# Fitting a minibinder to a CinA family protein

How do you cover a greasy surface without stranding the polar groups scattered across it? This site on a CinA family protein mixes methionine, alanine and aromatic side chains with backbone groups and charges that need a partner or access to water.

The target sequence: MAQSLDQTAKQLGEILLSSGLHLATAESCTAGLISMTLAAVENSGNFYTSGFVTYSENAKIRLLGVRPSTLEQHTAVSEQTVREMAQGACARSGEPVGLSISGYAGPDGGEDGTPAGTIWFGWVLPNGRDYAECHQFSGDPKSVMEQGAQFALEGLIKRLQLPVE

The starting minibinder, 86 residues long: LKVGPDDYVEIVFVIAKDGNGDVKVSVQAKNPDGEVQDELVLWDAEEEDEPVINLEQMLDFSMKIFALFKKFPDKDFLVAIKPDNR

Predicted structure:
């Protein structure tokens, strides 16, 4: 069945270490859950050195270089924003691998009608390719945060294991 | 947590040198020179019977950090990952 968040973080760490890669993260709605989960893995300093937690639009602009126009046109919970967040985490840290998460943990969704539980994910891989996905999770805010963190880590694992073209 | 007008906020993870997964989790208000002005300790492995943080605790602390976002919406929140020098 599904493995726990800490087991998934350990697996990701093993993959990053074996490949000599470091990860940078950019969180919003998970409020440091991903960073904390990664930091708690044994020897985490060998694969995880930089995290950003950017709740406000201004923090996303200042810390990650997300464009103000992206936030105005697409909102903070969007494909465009998470791509820029993940790229920004890589640019600010100098690390080749990036992970971002932005969404509505709840109980309220977006003012535009986007349901609570909607989360966008961004991933940047060493080859310079980036990916984004959206998923809607059920449950209370705590459960949505957990599911979002799990999906983000699993998504990175899957992409790191993809064949290089 | 007291946050001054020029302070920024740092979520600090202190990682055990032996690499066993022990961690201290705190939130610090720092002035522009990086000097700690106030601190809220969320978890300290040295103060716990079971020093390894579990998932439920991580979720609880993330919810507390999220509440701080609402209290200080215009502040920068950084993450610092530090080796344990104890």

All structures and outcomes here are computed predictions, untested by experiment. Each candidate is made from the running best and compared with it, and its mutations carry forward only if it ranks higher. Target residues are always labelled as such; all others belong to the binder.

## The first strand and the loops

Q: What is the binding consequence of E35D?

A: Predicted binding is unaltered. The mutation shortens an acidic loop side chain, and neither version makes lasting contact with the target.

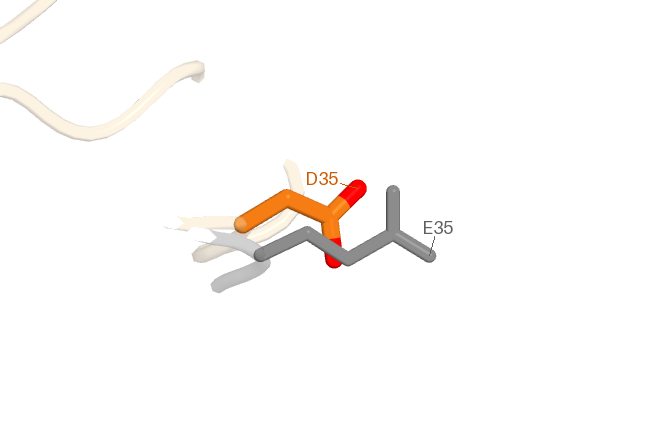
E35D, with the old side chain gray and the new one orange; target residues, blue in the close-ups, are too distant to appear here. Dashes in these pictures mark polar contacts in a single prediction; a bond that most other predictions lack is treated as absent in the text.

Q: Does F13Y with G19N damage the interface?

A: No, predicted binding holds. On the first strand, tyrosine keeps phenylalanine's contacts with target S35, M36 and A39, adding hydrogen bonds to target S35 and the backbone of target G32 and M36. Loop residue N19 meets target E42. The new bonds may only repay the cost of displacing water.

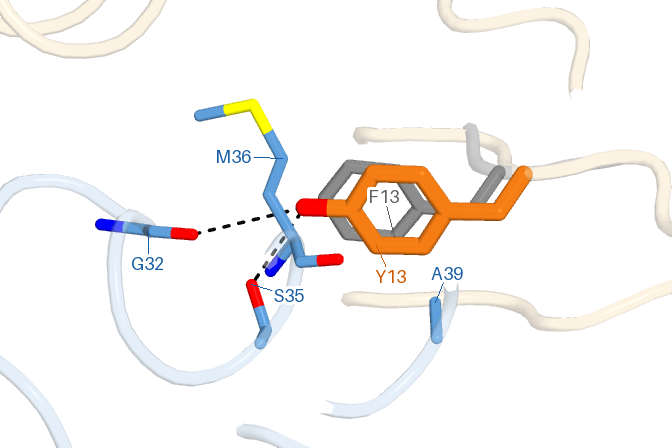
F13Y beside target G32, S35, M36 and A39.

Q: Is D22L likely to strengthen binding?

A: Yes, by a large predicted margin, and it becomes the running best. Aspartate in this loop has no stable partner, whereas leucine rests against target A39 and A40. Burying their methyl groups probably explains the gain.

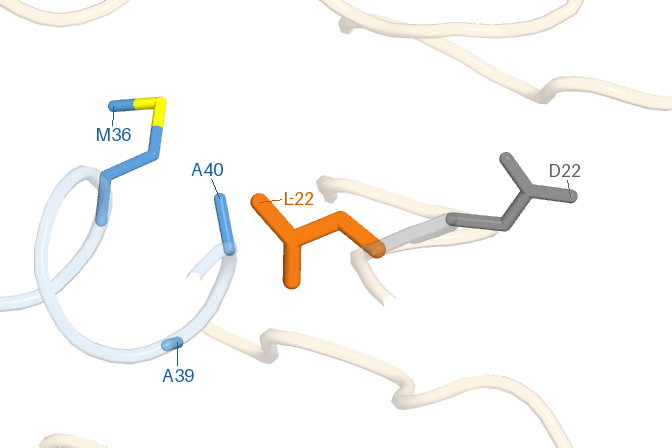
D22L with target M36, A39 and A40.

Q: Is F13L with K82E enhancing, neutral or detrimental for affinity?

A: Neutral, as modelled. Leucine still covers target S35, M36 and A39, while the charge reversal at position 82, on the fourth strand, finds no lasting partner.

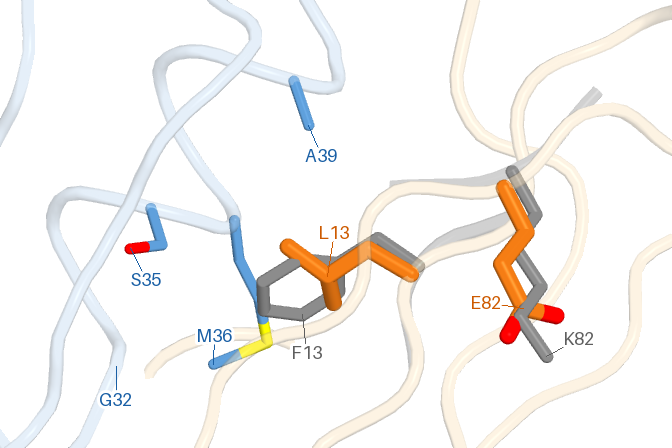
F13L and K82E, with target G32, S35, M36 and A39.

Q: Does I15K represent an improvement in binding?

A: No, predicted binding is neither better nor worse. This first-strand position trades nonpolar contact with target A39 for hydrogen bonds to target S44 and the backbone of target A39 and V41, apparently an even exchange.

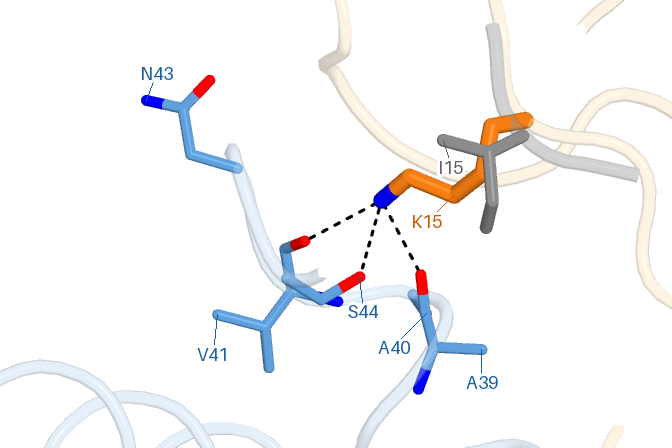
I15K among target A39, A40, V41, N43 and S44.

## Across the strands

Q: How would you summarise the effect of I11M with V25I?

A: Reduced binding is predicted. M11 keeps isoleucine's contact with target V53 and reaches target G32, while position 25, on the second strand, stays against target M36. The longer or bulkier side chains may fit less well, but the contacts show no clear cause.

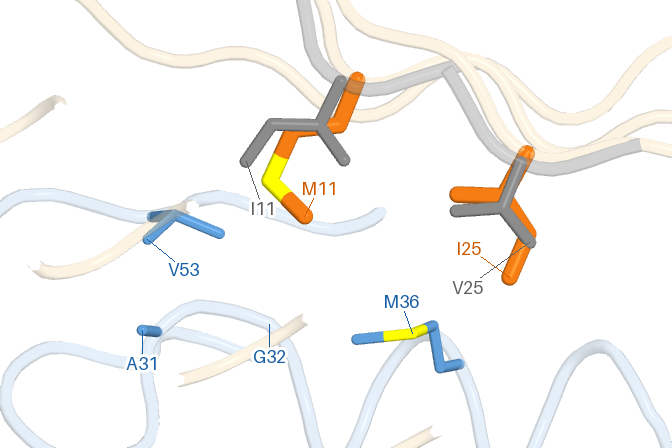
I11M and V25I with target A31, G32, M36 and V53.

Q: Can you tell whether F13W with I15E damages the interface?

A: Yes, binding is expected to suffer. Tryptophan retains the old ring's contacts, touches target G32 and hydrogen-bonds to target S35. E15 exchanges contact with target A39 for a hydrogen bond to target S44. Either ring bulk or the new charge could be responsible.

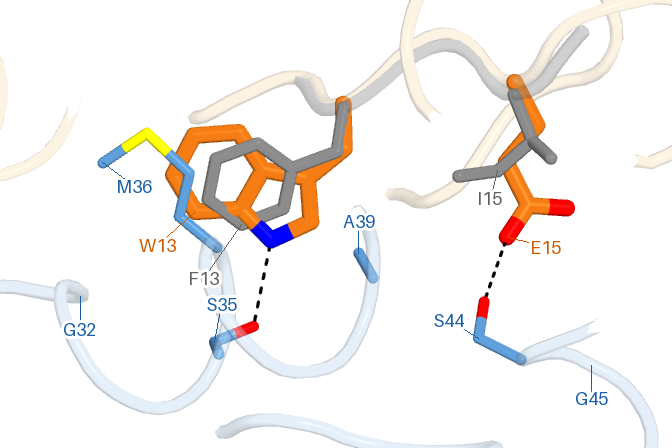
F13W and I15E with target G32, S35, M36, A39 and S44.

Q: Is V25F with I81S likely to strengthen binding?

A: No, it is predicted to weaken it greatly. F25 remains on target M36. On the fourth strand, S81 gains a backbone hydrogen bond with target T49 but loses isoleucine's contact with target Y48. Uncovering that ring may be costly, as may crowding at position 25.

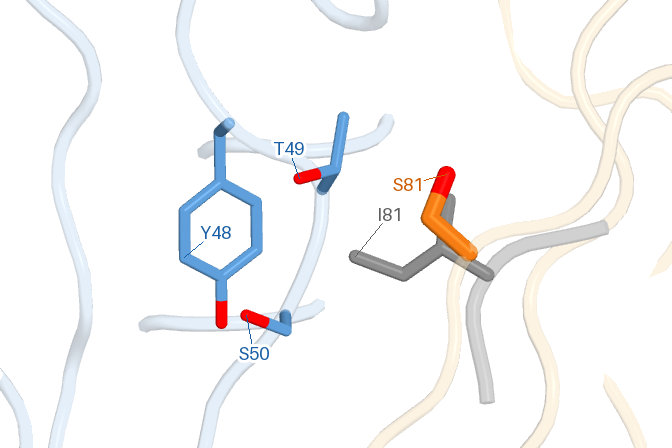
I81S beside target Y48, T49 and S50.

## The helix and the flanking strands

Q: How would you classify F66M with D76G: enhancing, neutral or detrimental?

A: Enhancing, in the prediction, and both mutations join D22L in the running best. On the helix, methionine touches target A31 and Y55 as phenylalanine does, perhaps with a more adaptable fit. Glycine gives up the loop's salt bridge to target R62, so that bridge appears dispensable. Neither mutation can be credited alone.

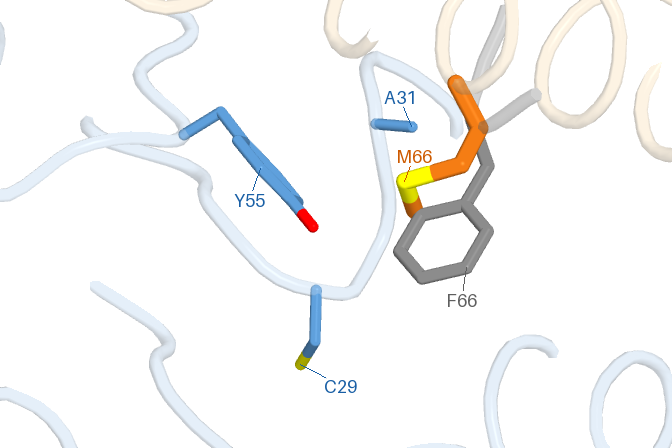
F66M with target C29, A31 and Y55.

Q: Does I65W with K75R improve binding?

A: No, it is a predicted regression. Tryptophan extends this helix position from target A31 to target G32 and M36, while L22 and I53 lose touch with that methionine. Loop position 75 only grazes the target either way. The large ring may displace useful neighbours.

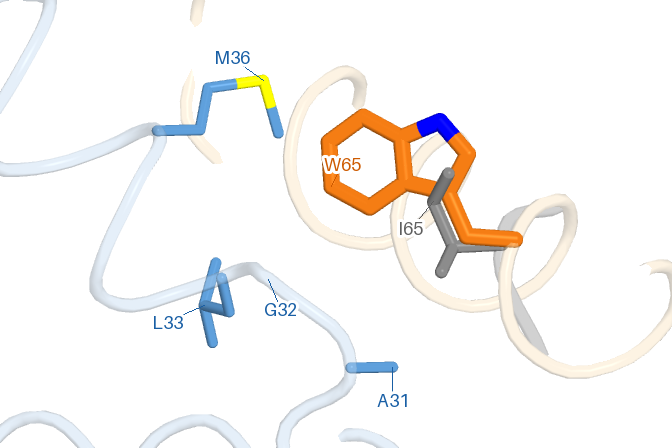
I65W with target A31, G32, L33 and M36.

Q: What is the binding consequence of F13K with L78H?

A: Predicted binding is sharply reduced. Lysine hydrogen-bonds to target S35 but brings a charge against nonpolar target M36 and A39. On the fourth strand, histidine keeps leucine's contact with target L63 and loses target F52. Both mutations plausibly put polarity where it is hard to bury.

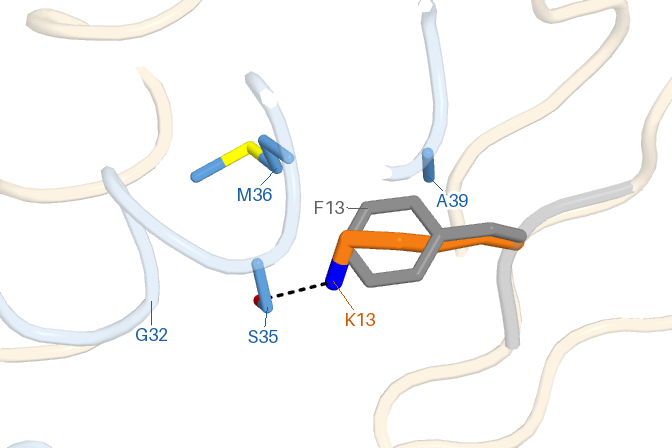
F13K beside target G32, S35, M36 and A39.

Q: Does F13L on its own damage the interface?

A: Yes, modelled binding suffers. Leucine merely brushes target G32, giving up the ring's contacts with target S35, M36 and A39. It keeps those contacts in the earlier candidate with K82E, so its effect seems to depend on the surrounding sequence.

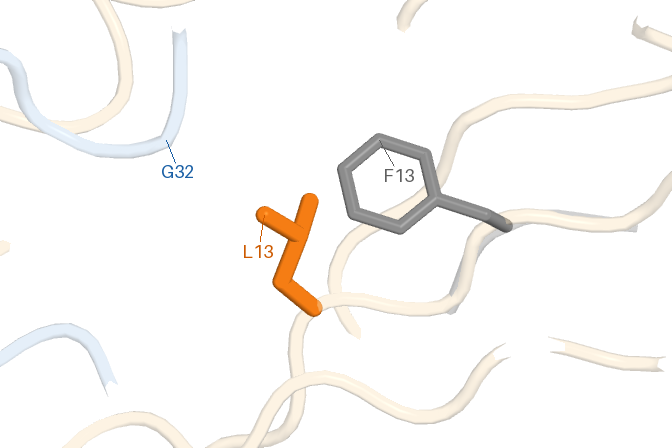
F13L near target G32, with the old binder superimposed on the new pose.

Q: Is S62L likely to strengthen binding?

A: No, predicted binding is far weaker. This helix serine hydrogen-bonds to the backbone of target T30 and L33. Leucine loses those bonds and spreads across target A31, G32, L33, M36 and M145, while L22, V25 and I53 leave target M36. The space is probably too tight for it.

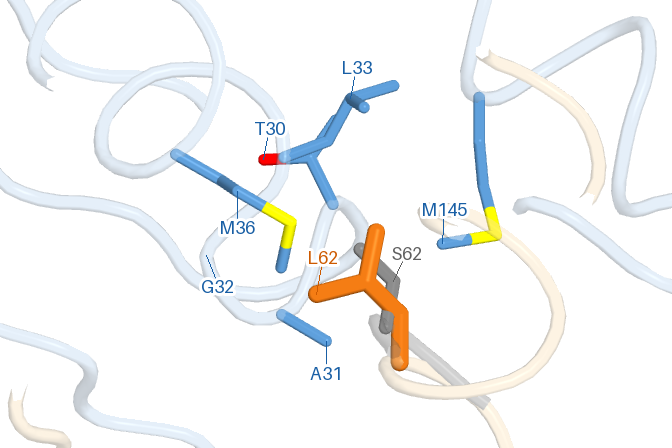
S62L among target T30, A31, G32, L33, M36 and M145.

## The edges and centre of the interface

Q: Is N20D with L22I enhancing, neutral or detrimental?

A: Detrimental to computed affinity. D20 puts a negative charge beside target E42, where asparagine is neutral. I22 keeps target A39 and A40 but lacks leucine's contact with target M36. Repulsion and altered branching could both contribute.

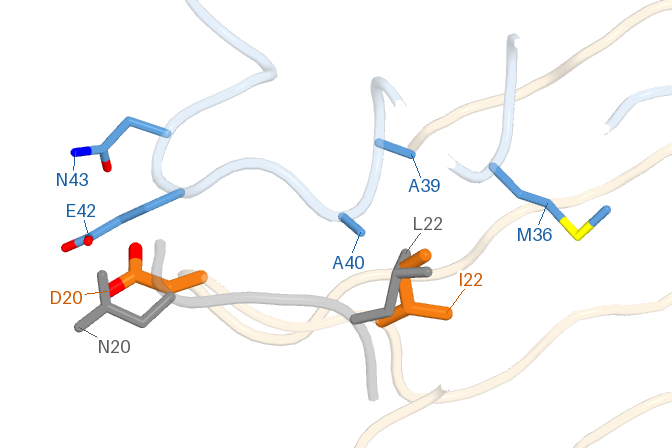
L22I and N20D with target M36, A39, A40, E42 and N43.

Q: Does I15K with F69L represent an improvement?

A: Yes, a predicted improvement, and both enter the running best. Where I15 now barely reaches the target, lysine hydrogen-bonds to target S44 and the backbone of target A39 and V41. On the helix, L69 keeps target V53 and T54 and exchanges target Y55 for target A31. The earlier neutral result for I15K points toward F69L, but the background has changed, so the credit remains uncertain.

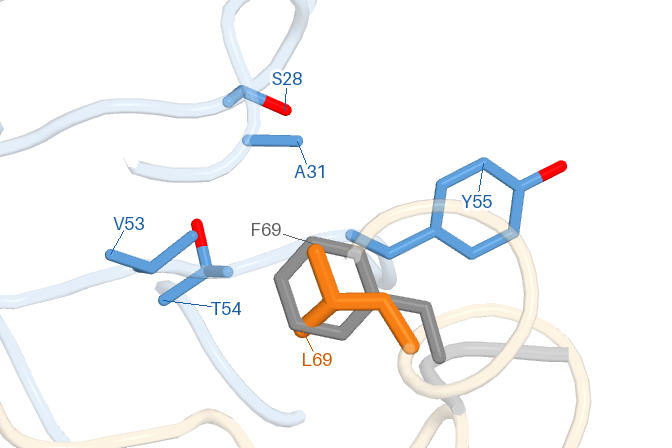
F69L with target S28, A31, V53, T54 and Y55.

Q: How would you summarise the effect of F13P?

A: Predicted binding is unaltered. Proline retains contact with target A39 but loses target S35 and M36, and it generally suits strands poorly. The contacts do not explain this tolerance, though K15 may help anchor the region.

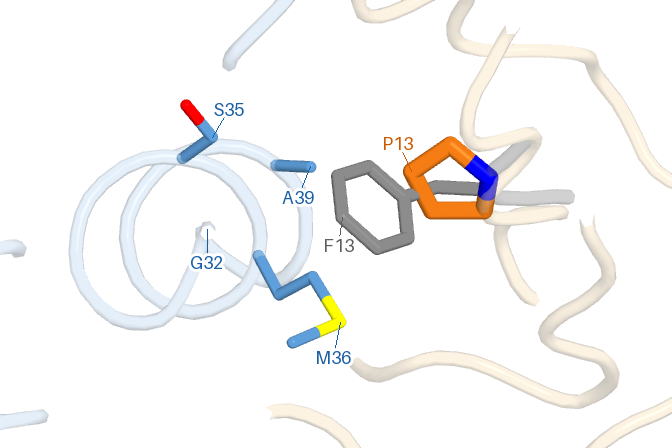
F13P beside target G32, S35, M36 and A39.

Q: Can you tell whether S62A with K70E damages the interface?

A: No damage is predicted; binding holds. Alanine loses serine's hydrogen bond to the backbone of target L33, while helix position 70 touches target Y55 with either charge. Small size may matter more at position 62 than the hydroxyl does.

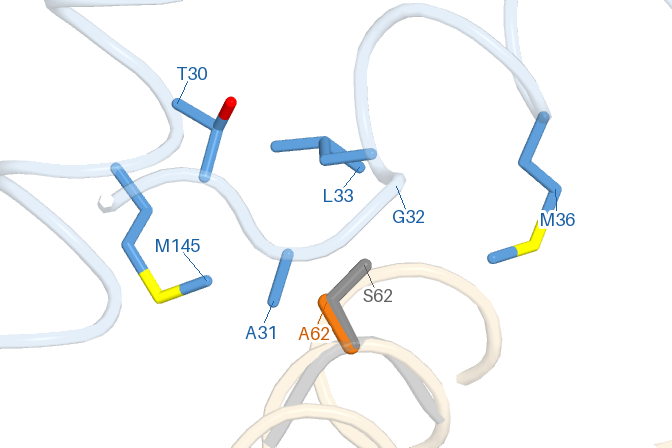
S62A among target T30, A31, G32, L33, M36 and M145.

Q: Is S62A with F77K likely to strengthen binding?

A: No, it is expected to weaken it severely. A62 touches target L33 without serine's hydrogen bond. On the fourth strand, K77 preserves the backbone bond with target V53 and now lies against that valine. Since the previous candidate tolerates S62A, suspicion falls on lysine, which may bury a charge or remove aromatic support from the binder's fold.

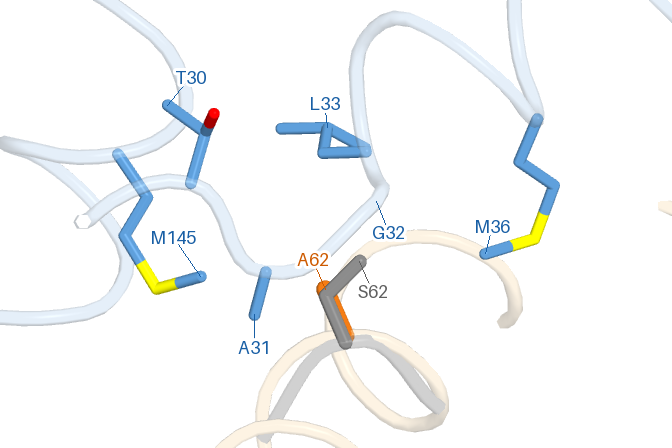
S62A with target T30, A31, G32, L33, M36 and M145.

## The whole interface

The best design overall carries I15K, D22L, F66M, F69L and D76G. It is predicted to bind far better than the start, with a confidently modelled interface.

Its sequence: LKVGPDDYVEIVFVKAKDGNGLVKVSVQAKNPDGEVQDELVLWDAEEEDEPVINLEQMLDFSMKIMALLKKFPDKGFLVAIKPDNR

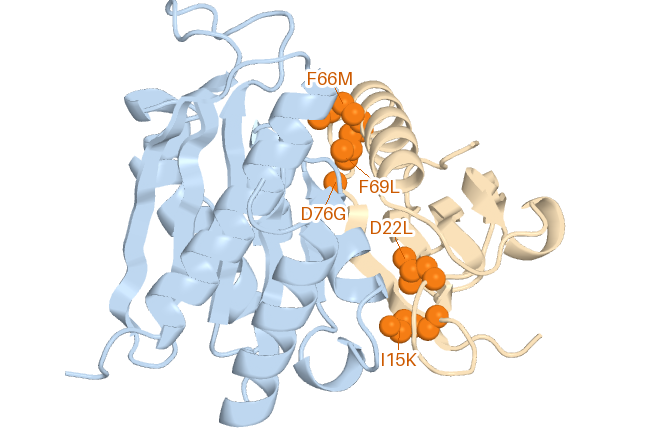
The final complex, with the target pale blue, the binder pale orange and side chains that differ from the start as orange spheres.

What does this target want from a binder? The predictions favor nonpolar cover of moderate size, most clearly L22 over target M36, A39 and A40. Along the helix, M58, L59, F61 and M63 supply further nonpolar contact, I65, M66 and L69 gather around target A31, and position 62 does best with a small side chain such as serine or alanine.

They also favor a fourth strand that pairs its backbone with target G51 and V53 while keeping hydrophobic F77, L78, V79 and I81. Polar groups complete the modelled interface, with K15 bonding to target S44 and nearby backbone, and D60 pairing with target K142. Phenylalanine is a dependable choice at position 13, although tolerance there varies with context.

The predictions argue most directly against bulk at position 62. With less certainty, because the mutations come in pairs, they also discourage large rings at 25 and 65, lysine at 13 or 77, polar replacements at 78 and 81, and an acid beside target E42. Extra contacts or hydrogen bonds alone do not ensure better predicted binding.